# Fitting a helical minibinder to a DUF5067 protein

An isoleucine in a long loop was the landmark of this site on the DUF5067 domain-containing protein from Lancefieldella rimae. A 70-residue minibinder began with hydrophobic side chains from its second and third helices gathered around it.

The target sequence: MKLSRREFTYISGLSLCSFLLGGCKASEPEEKPSENKDEKVEEQSEKKTQERDFPYKATVNGAEVITDELDRRLLSVSISFTNNSDEASSFMSTYYLEAFQDSKEISYSIPYFKDHTDSTMMDRVKPGRTIEVKVYFELKSSSDVEVELHYGNSDKYGNKALFEATYPVA

The starting binder: GKTLSEVQAEANRKVSERLKKTKTPREAADVVDEFIKAVEAGPYTKIQQQLLYGVIAMALGAHLAEEAAQ

Structure prediction before any mutation:
């Protein structure tokens, strides 16, 4: 059924909440978090053991302030993501970032670049390859931003930050 | 209830439908922000939130590519 352009008002209310609150108790992604930990079999080296238990690497390269086409100030965080597993995988299915400004968590953002956006954190990477990904946050002030890197499955691997840094954004 | 895969598919459909009705870049960004806020308020873990943000980003990317082709 073709809908009118005035349908925007219907969506600004309970309809949006309803689709996210339907009977689904959104479970964690099924692919990664479960049995692989139990396959750890032997002590070779710290490097080899780490690769068997969690065969990914993420290095935060730095951050910069950008302004998108809508004049929004965003913090752009650059990460080198390496897939050492035997399947295609992405940064967003293996790690997450958190960012804090003025002691409060700030929201993930999606940049608007006229005819495109940046969705590199979703890019699936072939085994053995490294890509640069960008993760963006909407800045609320000119105060410094604390950024933390975490394992995606914090129940299995812990919720202590793997990396922490503070970036100026003034 | 629904599985995560079903929630992601429904999110993609709803975001895409809302984006098609927008007339300006600001309206499209406002739609995206509404969905991000809904995900933040939802009963999701951090990784589930991030996967849903990915769905929203994909829908925005497809929308922008379609507009550029016109």
């Amino acid at each position: 059924m073709k809908l009118s352009r005035r349908e925007f008002t219907y969506i600004s209310g309970l309809s949006l909440c309803s689709f996210l609150l339907g009977g689904c108790k959104a479970s964690e992604p099924e692919e990664k978090p479960s049995e692989n930990k139990d396959e750890k079999v032997e002590e070779q080296s710290e490097k080899k053991t780490q690769e068997r238990d969690f065969p990914y690497k993420a290095t935060v390269n730095g951050a910069e302030v950008i302004t998108d086409e809508l004049d929004r100030r965003l913090l752009s965080v650059s990460i080198s993501f390496t897939n050492n597993s035997d399947e295609a995988s992405s940064f967003m299915s293996t790690y997450y970032l958190e960012a804090f400004q003025d002691s409060k968590e700030i929201s993930y953002s999606i940049p608007y670049f006229k005819d495109h956006t940046d969705s590199t954190m979703m890019d699936r990477v072939k085994p053995g390859r490294t890509i640069e990904v960008k993760v963006y946050f909407e800045l609320k002030s000119s105060s410094d931003v604390e950024v933390e890197l975490h394992y995606g499955n914090s129940d299995k691997y812990g919720n202590k930050a793997l990396f922490e840094a503070t970036y100026p954004v003034a | 209830g629904k599985t995560l895969s079903e929630v992601q598919a429904e999110a993609n459909r709803k975001v895409s439908e809302r984006l098609k009705k927008t007339k300006t870049p600001r309206e499209a960004a406002d739609v995206v922000d509404e969905f991000i806020k809904a995900v933040e308020a939802g009963p999701y873990t951090k990784i589930q939130q991030q996967l849903l943000y990915g769905v929203i980003a994909m829908a925005l990317g497809a929308h922008l590519a379609e507009e550029a082709a016109q």

That isoleucine was the target's I110, and its binder partners were V32, I36, I56, A57 and L60. Helix 2 also made polar contacts with the target's L70, R72 and S107, while helix 3 ran from the target's M92 patch to Y112. Helix 1 lay against the target's N-terminal stretch.

Each variant was made from the incumbent, the best design so far, and compared with it. However believable they look, all the structures and binding effects here were computed, and none was measured.

## The N-terminal stretch and the I110 loop

The first variant paired E10N in helix 1 with E40Q in helix 2, and it ranked lower. N10 gave up the contact E10 had made with the target's F19, while Q40 kept the hydrogen bond to the target's S107. The binder also shifted, losing contacts with target residues L16, L20 and C24, so the cost could not be assigned to either replacement.

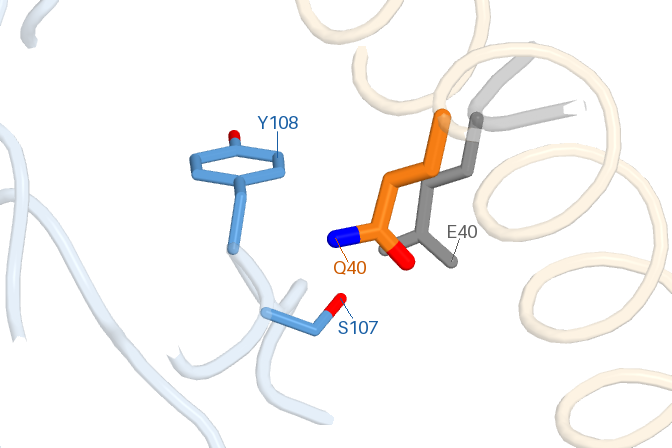
E40Q beside S107 and Y108, with the old side chain in gray, the new one in orange and target residues in blue. Dashes in these pictures mark polar contacts in a single prediction; the text follows the consensus of the predictions, so the two can differ.

K14R, R26N and A57R, one in each helix, together ranked far lower. The original residues had touched the target's F19, L70 and I110, respectively, but the variant could not be placed reliably. Crowding an arginine against I110 or losing R26's hydrogen bond to the L70 backbone might have been responsible.

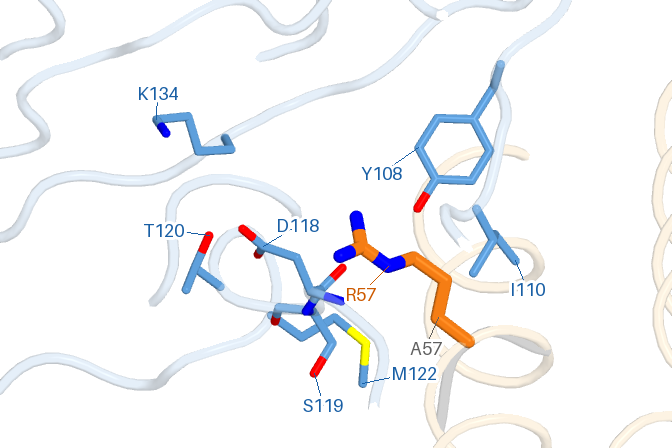
A57R laid onto the earlier pose, near target residues Y108, I110, D118 and M122.

Combining L4F in helix 1 with A65L in helix 3 left the ranking about level. L4 had only grazed the target around C24, and F4 found no stable partner. Position 65 brushed the target's D115 with either side chain. Extra bulk at these margins apparently offered little, and the starting design remained the incumbent.

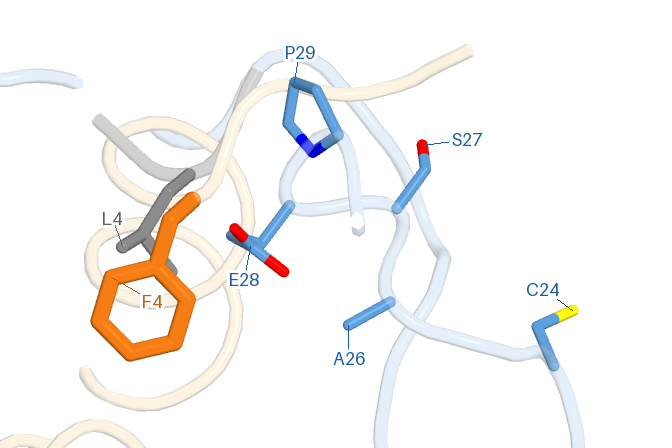
L4F near the target's C24, A26 and P29.

On its own, L60F in helix 3 ranked higher and became the incumbent. Leucine had rested against the target's I110, whereas phenylalanine reached both I110 and Y112, suggesting that a broad ring covered this hydrophobic loop better. As the pose adjusted, binder K37 gained a salt bridge to the target's E138, and some contacts with the N-terminal stretch fell away.

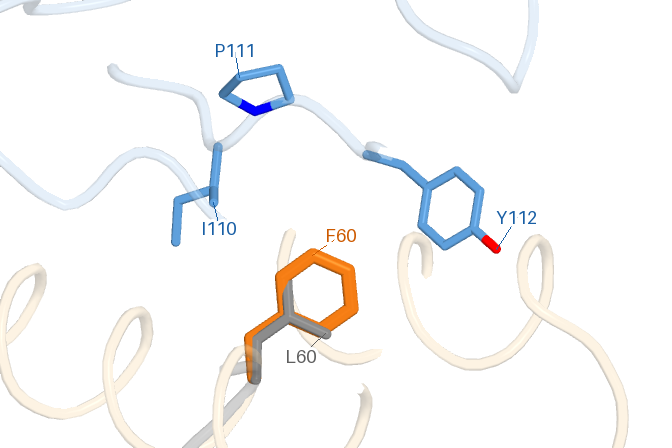
L60F with target residues I110, P111 and Y112, the old binder laid onto the new pose.

E34D, in helix 2, was expected neither to help nor to hurt. Neither acid held a lasting contact with the target, which probably explains why shortening the side chain mattered so little. E34 stayed.

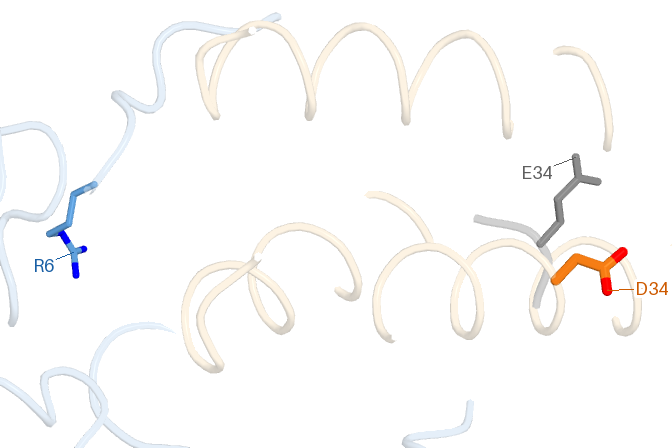
E34D shown with the target's R6.

## The M92 patch and the L70 edge

A variant carrying I47V, Y53N and G61V along helix 3 ranked about the same and was set aside. The smaller V47 loosened its fit against the target's S93 and G152, N53 still met the target's Y108, and V61 settled against the target's T117, which glycine had hardly reached. Gains and losses may have cancelled.

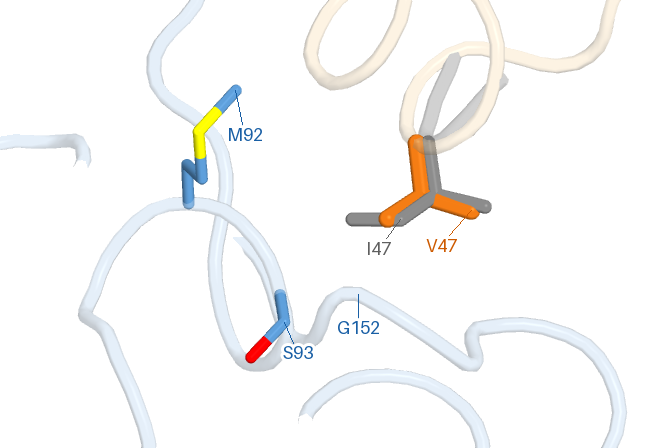
I47V by the target's M92, S93 and G152, with the old binder overlaid on the new pose.

The lone replacement R26Y, in helix 2, was expected to hurt badly. Tyrosine still lay against the target's L70 but lost arginine's hydrogen bond to its backbone. The likely lesson was that this edge needed a long, flexible hydrogen-bond donor, and packing alone was no substitute.

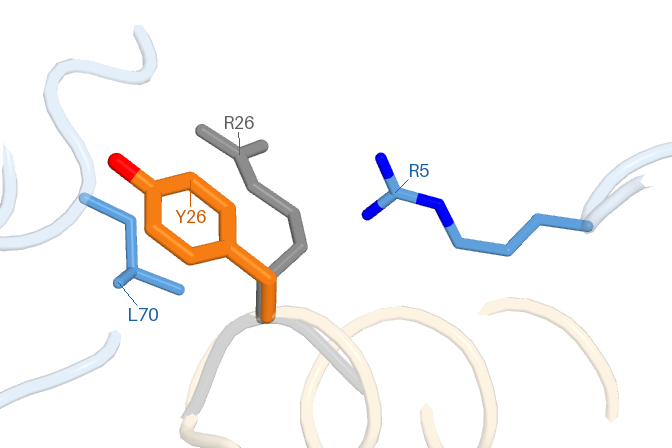
R26Y with the target's L70 and R5, the old binder superimposed on the new pose.

L4F in helix 1 returned alongside Q50N in helix 3, and the pair ranked higher. L4, which by now leaned on the target's F19 and L20, gave way to a ring with no regular contact. N50 kept glutamine's hydrogen bonds to the backbone of target residues M92 and Y95, despite less packing. A shorter amide may make those bonds with less flexibility to lose. L4F's earlier neutral showing also pointed toward Q50N, though no variant isolated it. Both were carried forward.

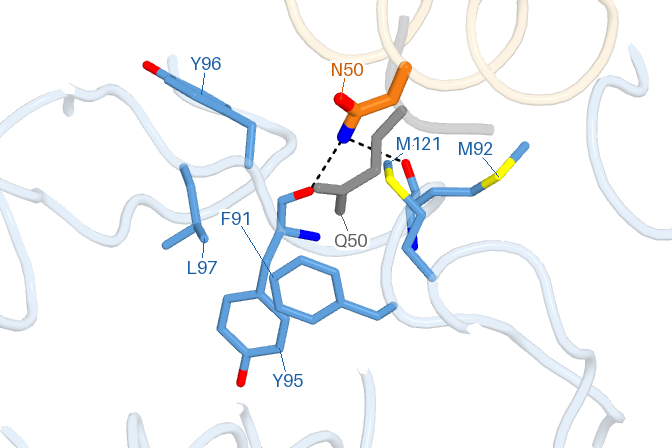
Q50N among target residues M92, Y95, Y96 and M121.

With K46L, near the start of helix 3, the design ranked lower. Lysine had lain along the target's Y96 while forming salt bridges with its E98 and E105. Leucine preserved only the Y96 contact, so this acidic corner seemed to call for a positive tip as well as a hydrocarbon stem.

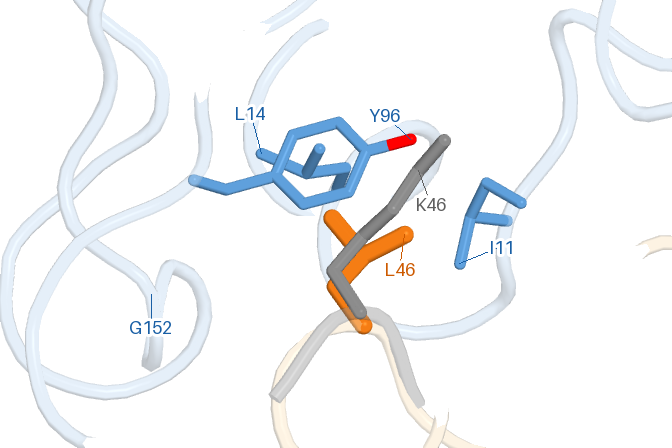
K46L near the target's Y96 and G152, with the old binder laid onto the new pose.

## Helix 3 along Y108 and the methionines

Next came A11L in helix 1 with A57N and M58P in helix 3, a combination that ranked higher. Where A57 had only skimmed the target, N57 hydrogen-bonded to its Y108, T117 and D118 backbone and nestled against I110, S119 and M122. P58 gave up methionine's contact with the target's M122, and position 11 had no firm partner before or after.

The new polar network was the most plausible source of the gain, especially as proline usually strains a helix, but the replacements were not tested separately. Binder E40 also gained a hydrogen bond to the target's Y108 backbone, while F60 lost touch with Y112. All three replacements entered the incumbent.

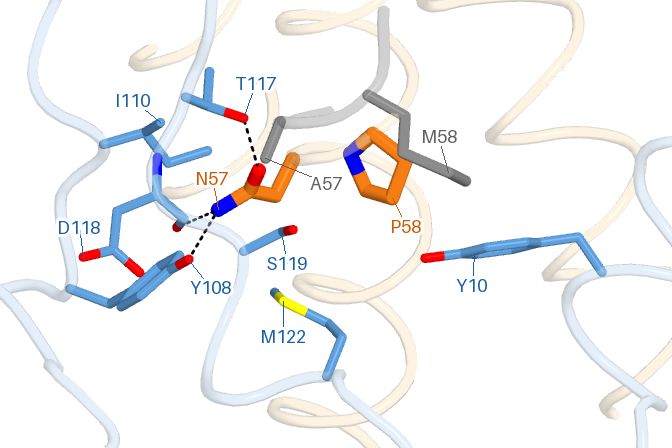
A57N and M58P with the target's Y108, I110, T117, D118 and M122.

L51F and Y53N, both in helix 3, made no appreciable difference to the ranking. F51 added the target's F19 and S93 to leucine's contact with M92, while N53 held on to the target's Y108 but let go of M121. Wider packing at one position may have offset narrower packing at the other, and neither was kept.

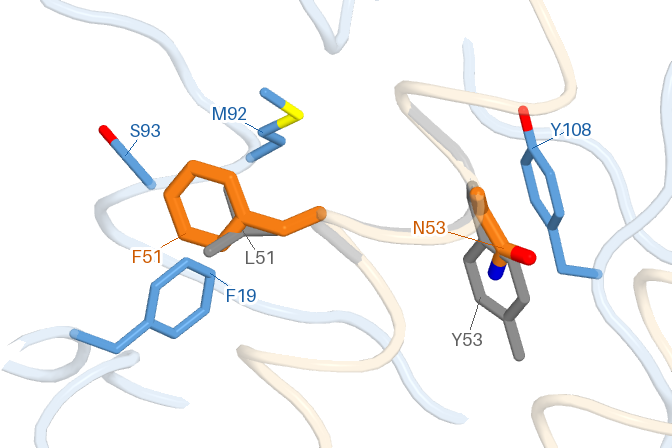
L51F and Y53N by target residues F19, M92, S93 and Y108, the old binder overlaid on the new pose.

The ranking fell much lower with A29E in helix 2 plus N50Y and Y53F in helix 3. No trustworthy pose emerged to explain it. In the incumbent, A29 had sat near the target's L70 and R72, and Y53 against its Y108 and M121. One suspect was the bulky Y50, which replaced a compact amide bonded to the target's backbone.

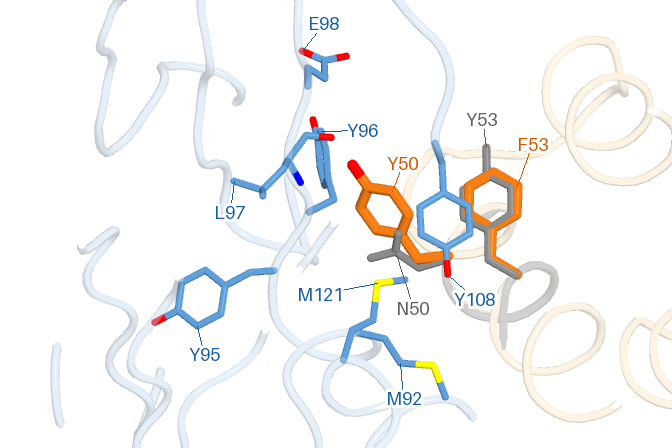
N50Y and Y53F laid onto the earlier pose, among the target's M92, Y95, Y108 and M121.

## Around Y112 and back to M92

A29F and E40K in helix 2, joined by F60Y in helix 3, were expected to hurt. F29 reached well beyond alanine to touch the target's L70, R72, I110 and Y112. K40 exchanged hydrogen bonds with the target's S107 and Y108 for a salt bridge to E105, and Y60 kept phenylalanine's partners, I110 and T117. Meanwhile, the salt bridges from binder D33 to target R72 and binder K37 to target E138 disappeared. The added packing perhaps could not repay those polar losses.

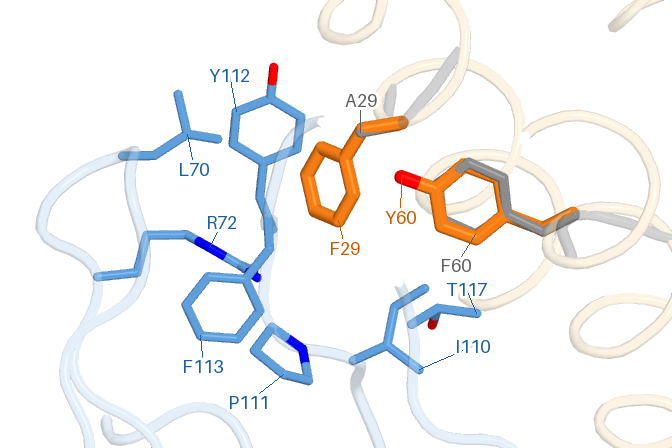
F60Y and A29F with the target's L70, R72, I110, Y112 and T117, the old binder laid onto the new pose.

Pairing G54Q with the reversal F60L, both in helix 3, gave a design that ranked lower. Q54 pressed against the target's M92 and M122, which glycine had scarcely touched, but binder L51 lost M92 as the pose moved. L60 still met the target's I110 and T117. The drop agreed with the earlier preference for phenylalanine, although Q54 could have shared the blame.

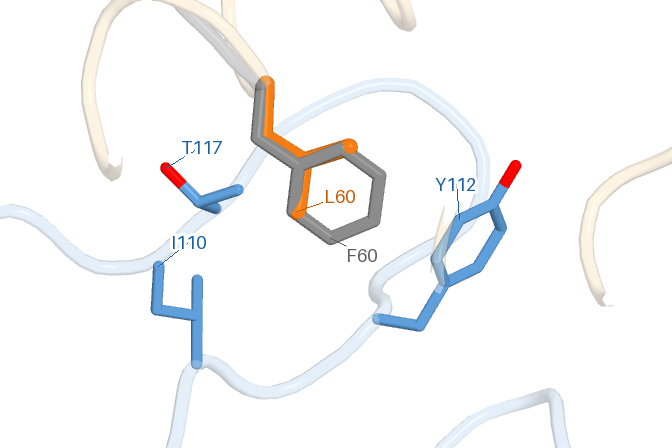
F60L beside target residues I110, Y112 and T117, with the old binder superimposed on the new pose.

L64V, toward the end of helix 3, ranked roughly even with the incumbent and was not adopted. Leucine had spanned the target's Y112, K114, D115 and H116, while valine reached only Y112. Binder F60 regained Y112, and N57 lost its hydrogen bond to the target's T117. The contacts did not clearly explain why these losses cost so little.

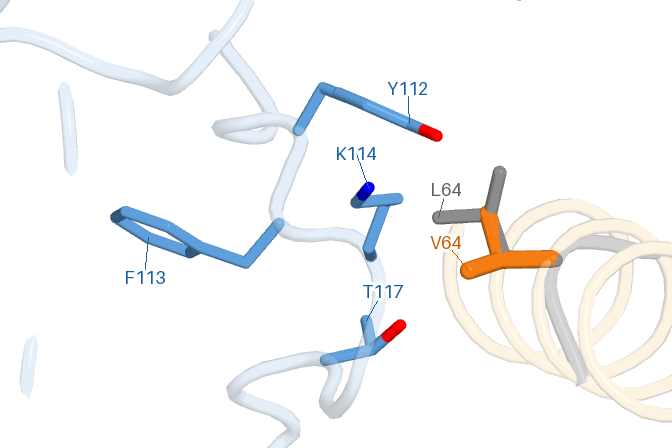
L64V near the target's Y112, K114 and T117, the old binder overlaid on the new pose.

S5A in helix 1 and L51E in helix 3 together left the ranking essentially unchanged. Position 5 lost a faint contact with the target's F8. E51 merely brushed the target's M92 and S93, where leucine had sat firmly on M92, and binder L11 picked up the target's F19. Close packing at position 51 appeared dispensable, and the incumbent stood.

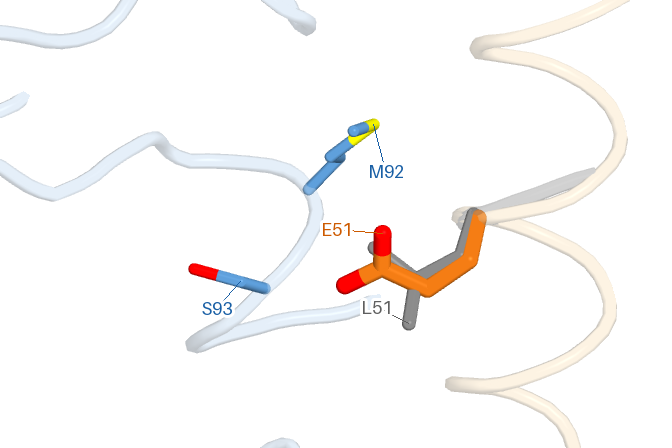
L51E by the target's M92 and S93, with the old binder laid onto the new pose.

## The whole interface

The best design overall carried L4F, A11L, Q50N, A57N, M58P and L60F. It ranked far higher than the starting binder, and its interface was predicted with confidence.

Its sequence: GKTFSEVQAELNRKVSERLKKTKTPREAADVVDEFIKAVEAGPYTKIQQNLLYGVINPAFGAHLAEEAAQ

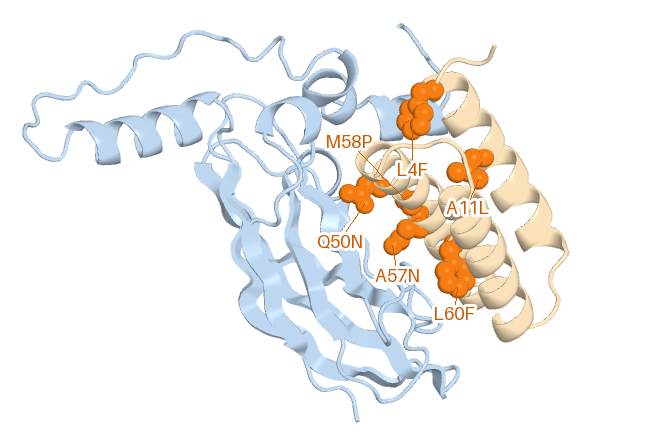
The final complex, with the target in pale blue, the binder in pale orange and side chains that differ from the start as orange spheres.

The predictions favored a binder that engaged this target mainly through helices 2 and 3. At the hydrophobic center, binder V32, I36 and F60 surrounded the target's I110, with phenylalanine preferred over leucine at position 60. Compact amides appeared to suit the nearby polar groups: N50 for the backbone of the target's M92 and Y95, and N57 for its Y108, T117 and D118. Each asparagine arrived with other replacements, so its individual value remained an inference.

At the edges, the predictions favored arginine at binder position 26 for the target's L70 backbone and lysine at 46 for its E98 and E105, both supported by single replacements. Less direct evidence argued for keeping the salt bridges of binder D33 and K37 and the hydrogen bonds of E40. Binder positions 34, 51, 53 and 64 were more forgiving.

The replacements to avoid were those that traded the polar contacts of R26 or K46 for packing alone and, more tentatively, those that put large side chains at positions 50 and 57. Overall, the predictions favored snug hydrophobic cover over the target's I110, with the surrounding hydrogen bonds and salt bridges intact.